# Designing a nanobody against a Fomitopsidaceae DRBM domain-containing protein

Our target was a DRBM domain-containing protein from Fomitopsidaceae, possibly just one domain of it: MANEGTSALNNYLQSTEKANLLSWDESTSGPRHEPTWTCICKIDGNEYGRGTGPTKQLARNAAASVALERLMQVAAASQSEIAAGDDNDVPGE

Our starting nanobody, numbered sequentially along its chain, was: EVQLVESGGGLVQPGGSLRLSCAASDYTLSGRLVGWYRQAPGKGREFVAAILSKGNTLYADSVKGRFTISRDNSKNTVYLQMNSLRAEDTAVYYCAAAEGRRGDLAYWGQGTQVTVSS

Every structure and binding outcome here came from computational prediction, not measurement.

## 1. Positions 102 and 105

We began in the binder's CDR3, with R to N at position 102 and L to M at position 105. So edited, it was predicted to bind about as strongly as before. N102 only brushed target T16, as arginine had, and also grazed K18. M105 stayed against target A75, trading a backbone hydrogen bond to Q79 for one to A75. Binder R101 gained a salt bridge to target E17, but the starting design remained the parent sequence.

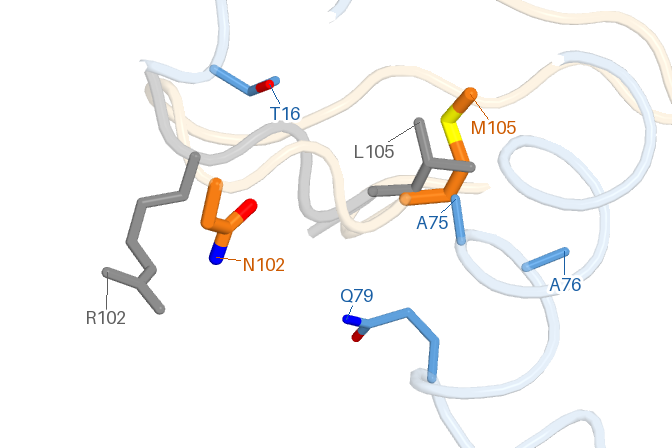
R to N at 102 and L to M at 105 beside target T16, A75, A76 and Q79, with old side chains gray, new ones orange and target residues blue. Each close-up shows one of several predicted models, with close polar atoms joined by dashes; the discussion ignores those that don't recur across predictions.

## 2. Position 103

Next door, with G to I at position 103, affinity was estimated to be far below that of the parent sequence. The glycine had only skimmed target T16, and the mutant could not be placed reliably. Perhaps the loop needed glycine's flexibility, or had no room for a side chain.

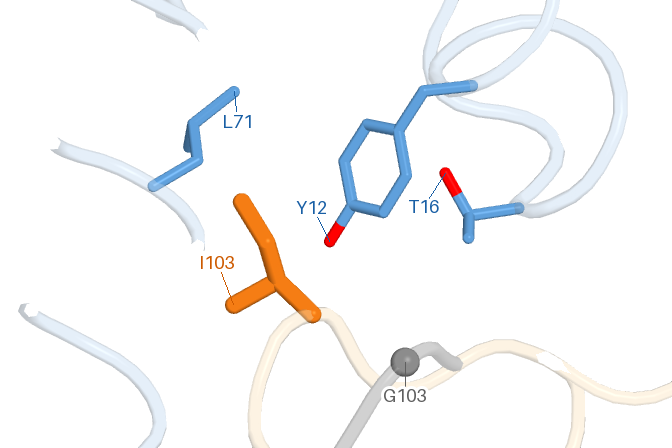
G to I at 103, near target Y12, T16 and L71.

## 3. Position 58

In CDR2, L to Y at position 58 was predicted to weaken binding. Leucine had rested on target L68 and M72, whereas tyrosine gave no dependable binding geometry. Its polar hydroxyl may have suited that greasy patch poorly.

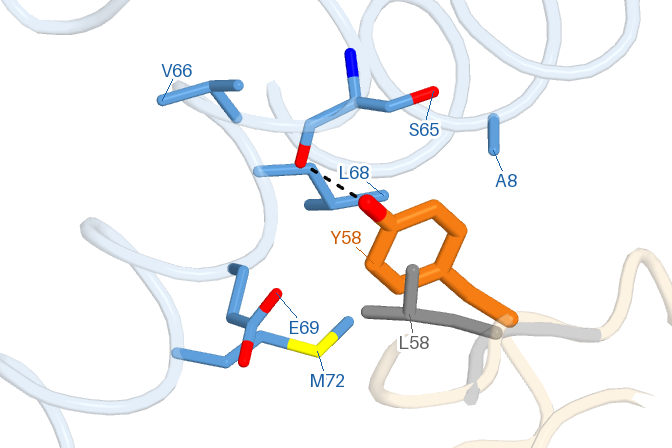
L to Y at 58, with target S65, L68, E69 and M72.

## 4. Positions 52 and 102

With L to D at position 52 and R to Y at position 102, modelled affinity probably sank below that of the parent sequence. Binder L52 had leaned on target A8 and N11, while R102 had hardly reached T16. This candidate's placement was uncertain. Burying a charge at 52 could have been costly, but we could not separate the two mutations.

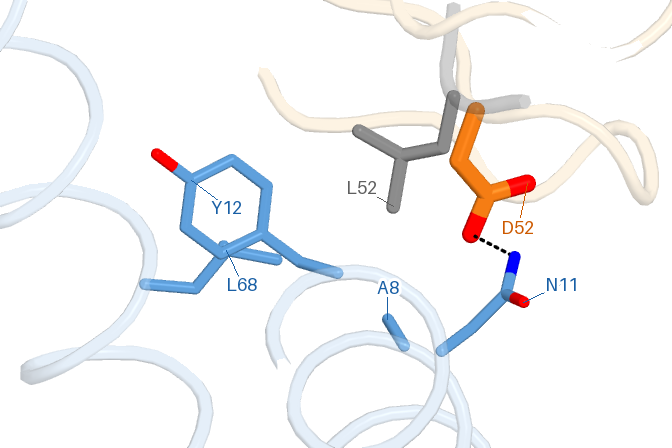
L to D at 52, beside target A8, N11, Y12 and L68.

## 5. Position 101

Given R to K at position 101, the binder was expected to bind about as strongly as the parent sequence. Arginine had only grazed target E17, while lysine lay against it and formed a salt bridge. As you can see, an attractive new contact need not bring a gain, perhaps because water competes for exposed charges. We left it behind.

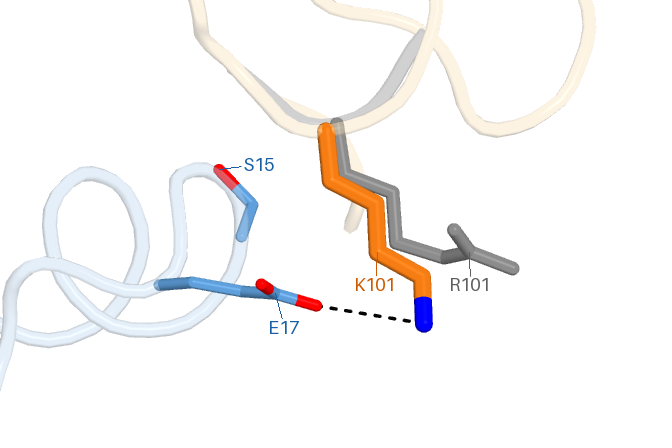
R to K at 101, beside target S15 and E17.

## 6. Positions 53 and 98

The next candidate paired S to H at position 53 with A to G at position 98. Its affinity was estimated to be higher than that of the parent sequence. Serine had scarcely met target N11 and S15, but the histidine ring settled against Y12 and S15. Position 98 had no stable target contact either way.

The binder also shifted: its R101 formed a salt bridge with target E17 and its L105 gained A76, while its L33 lost Y12 and its W108 lost Q79. The ring's packing was a plausible contributor, though glycine might have helped by reshaping CDR3. Both mutations entered the new parent sequence.

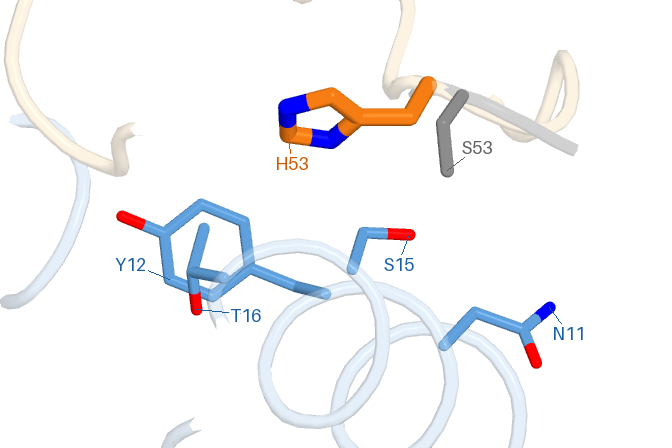
S to H at 53, with target N11, Y12, S15 and T16.

## 7. Position 53

H to R at position 53 was predicted to weaken binding greatly. The ring that had lain on target Y12 and S15 was gone, and no trustworthy complex emerged. A long, charged chain seemed a poor substitute for a compact ring.

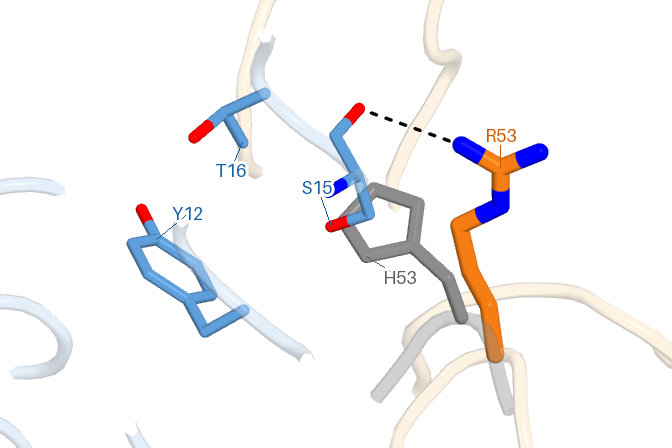
H to R at 53, near target Y12, S15 and T16.

## 8. Position 105

With L to Q at position 105, computed affinity probably fell far below that of the parent sequence. Leucine had covered target A75 and A76, and the glutamine candidate found no convincing placement. Alanine side chains offer an amide nothing to hydrogen-bond with, which may explain the loss.

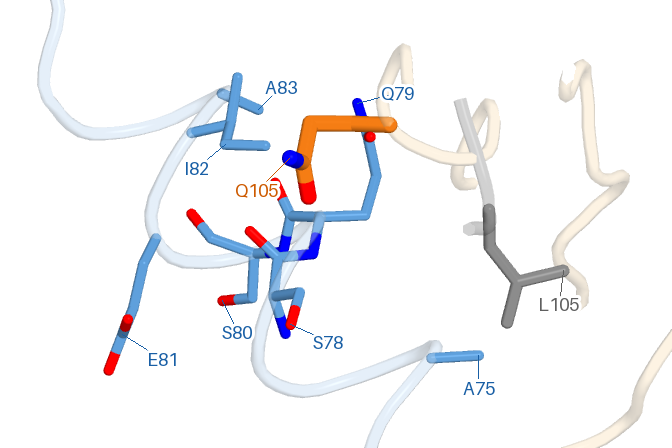
L to Q at 105, laid onto the earlier design's pose, near target A75, S78 and Q79.

## 9. Position 102

When we made R to N at position 102 on its own, the binder was predicted to bind far less strongly. Where arginine had brushed target T16, N102 made a backbone hydrogen bond to K18, and binder D61 gained one to target E69. But binder L52 and H53 both lost target Y12, and binder L105 lost A75. That packing apparently outweighed the new bonds. Remember that this mutation was part of a roughly neutral pair in the first candidate, so context seemed to matter.

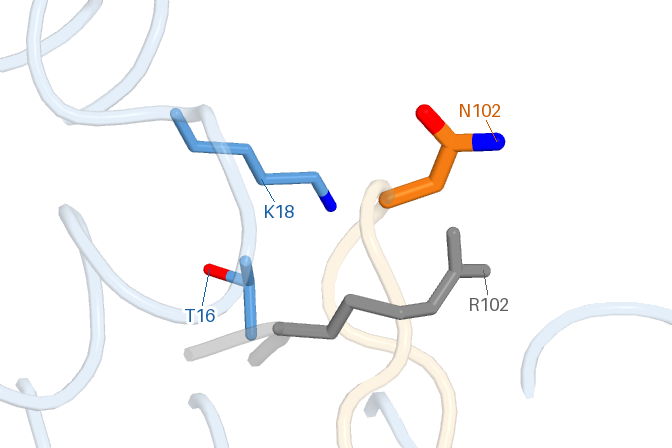
R to N at 102, with the old binder laid onto the new pose, beside target T16 and K18.

## 10. Position 105

For L to S at position 105, estimated affinity was far lower than that of the parent sequence. Leucine's packing on target A75 and A76 gave way to an uncertain complex. Serine, small and polar, presumably could not cover that nonpolar surface.

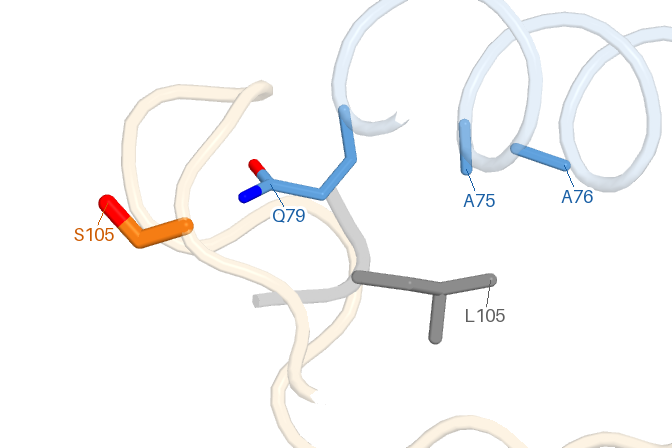
L to S at 105, laid onto the earlier design's pose, with target A75, A76 and Q79.

## 11. Positions 103 and 105

Together, G to L at position 103 and L to T at position 105 were predicted to weaken binding sharply. In the parent sequence, G103 made a backbone hydrogen bond to target Y12, and L105 covered A75 and A76. The mutant could not be positioned with confidence. Either mutation might have sufficed, since each resembled an earlier unfavorable one.

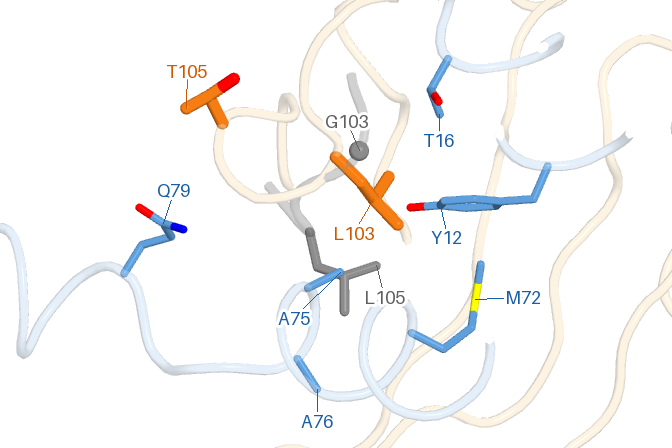
G to L at 103 and L to T at 105, with target Y12, T16, A75 and A76.

## 12. Positions 53 and 105

With H to Y at position 53 and L to V at position 105, predicted affinity probably dropped below that of the parent sequence. Tyrosine kept target Y12 and S15 and added T16, and binder L33 regained Y12. Valine made backbone hydrogen bonds to target A75 and Q79 but lost leucine's packing on A75 and A76. Its shorter reach was a likely suspect, though tyrosine was never tested alone.

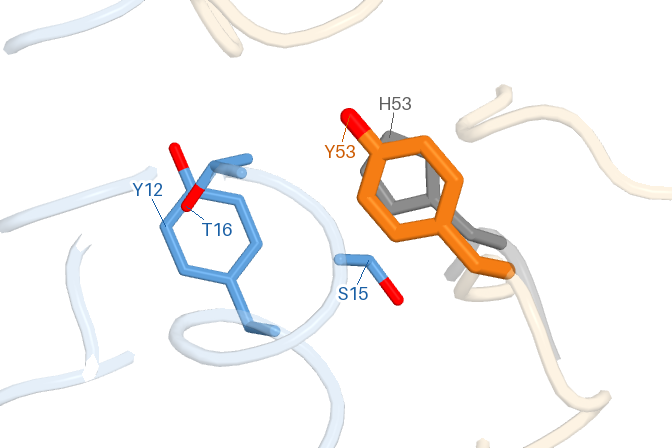
H to Y at 53, beside target Y12, S15 and T16.

## 13. Positions 105 and 106

Carrying L to D at position 105 and A to V at position 106, the binder was expected to bind much less strongly. Binder A106 had made no lasting target contact, whereas L105 had rested on target A75 and A76. The new complex was poorly defined. A charge facing two alanines plausibly hurt, although valine may have contributed.

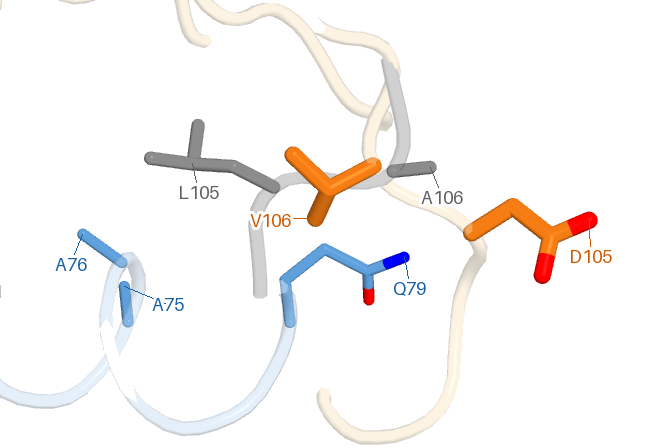
L to D at 105 and A to V at 106, laid onto the earlier design's pose, near target A75, A76 and Q79.

## 14. Position 52

For L to F at position 52, affinity was estimated to be lower than that of the parent sequence. Leucine had by now nestled among target A8, Y12 and M72; phenylalanine exchanged A8 for L68. Although binder W108 regained target Q79, binder H53 lost Y12, L58 lost M72 and L105 lost A75. The larger ring seemed to disturb packing across the interface.

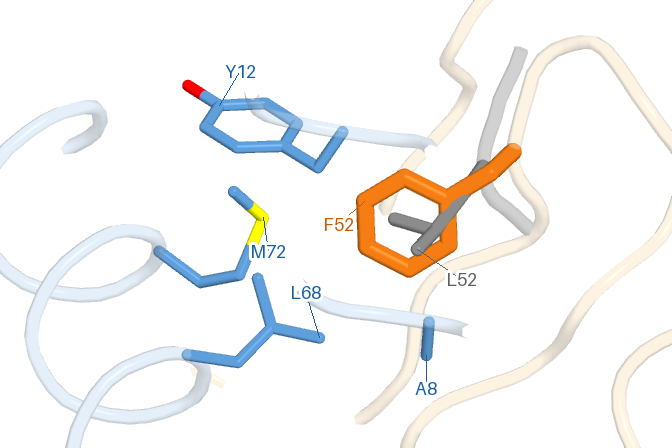
L to F at 52, among target A8, Y12, L68 and M72.

## 15. Position 104

D to T at position 104 was predicted to improve binding. Both residues only grazed target A75, so the contacts did not explain the gain. Removing a negative charge near an acidic target might have helped. This candidate became the parent sequence.

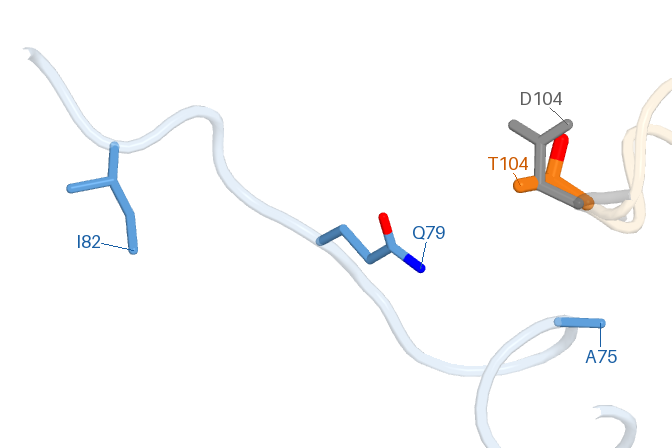
D to T at 104, near target A75, Q79 and I82.

## 16. Position 58

With L to F at position 58, modelled affinity probably rose above that of the parent sequence. Phenylalanine kept leucine's contacts with target L68 and M72 and extended to S65 and E69. Binder L52 picked up target A8, K54 hydrogen-bonded to Q14, and D61 exchanged an unfavorable approach to E69's like charge for a backbone hydrogen bond. Binder F47 lost target E69, and N56 lost A8.

The broader nonpolar surface seemed to suit this helix. That also pointed to the hydroxyl as tyrosine's problem, although tyrosine was tried in an earlier parent sequence. We kept the mutation.

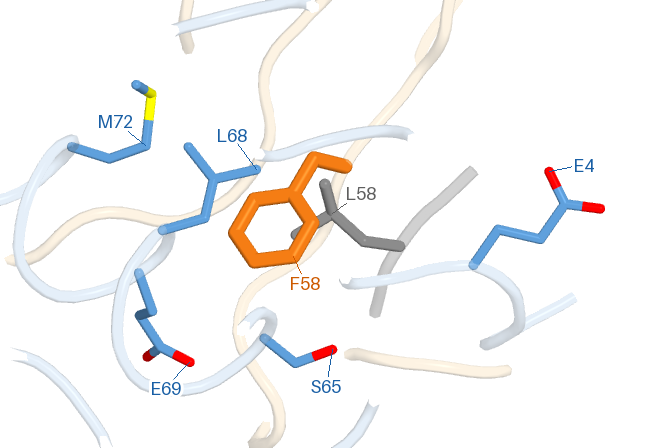
L to F at 58, with target S65, L68, E69 and M72.

## The resulting design

That candidate was our best overall: EVQLVESGGGLVQPGGSLRLSCAASDYTLSGRLVGWYRQAPGKGREFVAAILHKGNTFYADSVKGRFTISRDNSKNTVYLQMNSLRAEDTAVYYCAAGEGRRGTLAYWGQGTQVTVSS

It carried S to H at position 53, L to F at position 58, A to G at position 98 and D to T at position 104. It was predicted to bind far more strongly than the starting design, with a confidently modelled interface.

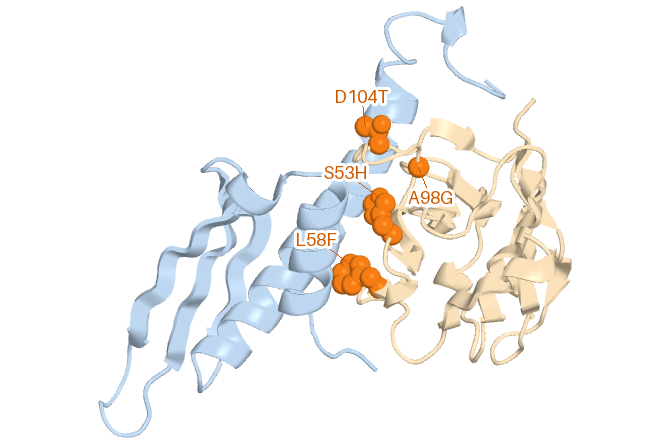
The whole final complex, with the target pale blue, the binder pale orange and side chains that differ from the start as orange spheres.

## What the predictions favored

So what did this target want? Chiefly, the predictions favored well-fitted packing against its helices. Target M72 was the hub, met by binder L33, Y37, F47, L52 and F58, with Y37 also hydrogen-bonding to its backbone. Target Y12 met binder L52, H53 and G103, while target A75 and A76 met binder L105. Around this core, binder K54 hydrogen-bonded to target Q14, and binder R101 paired with target E17.

In the binder, they favored leucine at 52, phenylalanine at 58, histidine at 53 (introduced with glycine at 98), arginine at 102, glycine at 103 and threonine over aspartate at 104. Position 105 suited leucine, with methionine tolerated in one pairing, and 101 accepted either arginine or lysine.

They argued against phenylalanine and possibly aspartate at 52, arginine at 53, tyrosine at 58, bulk at 103, and short or polar side chains at 105. Above all, they discouraged giving up packing on target Y12 or A75 for an extra hydrogen bond.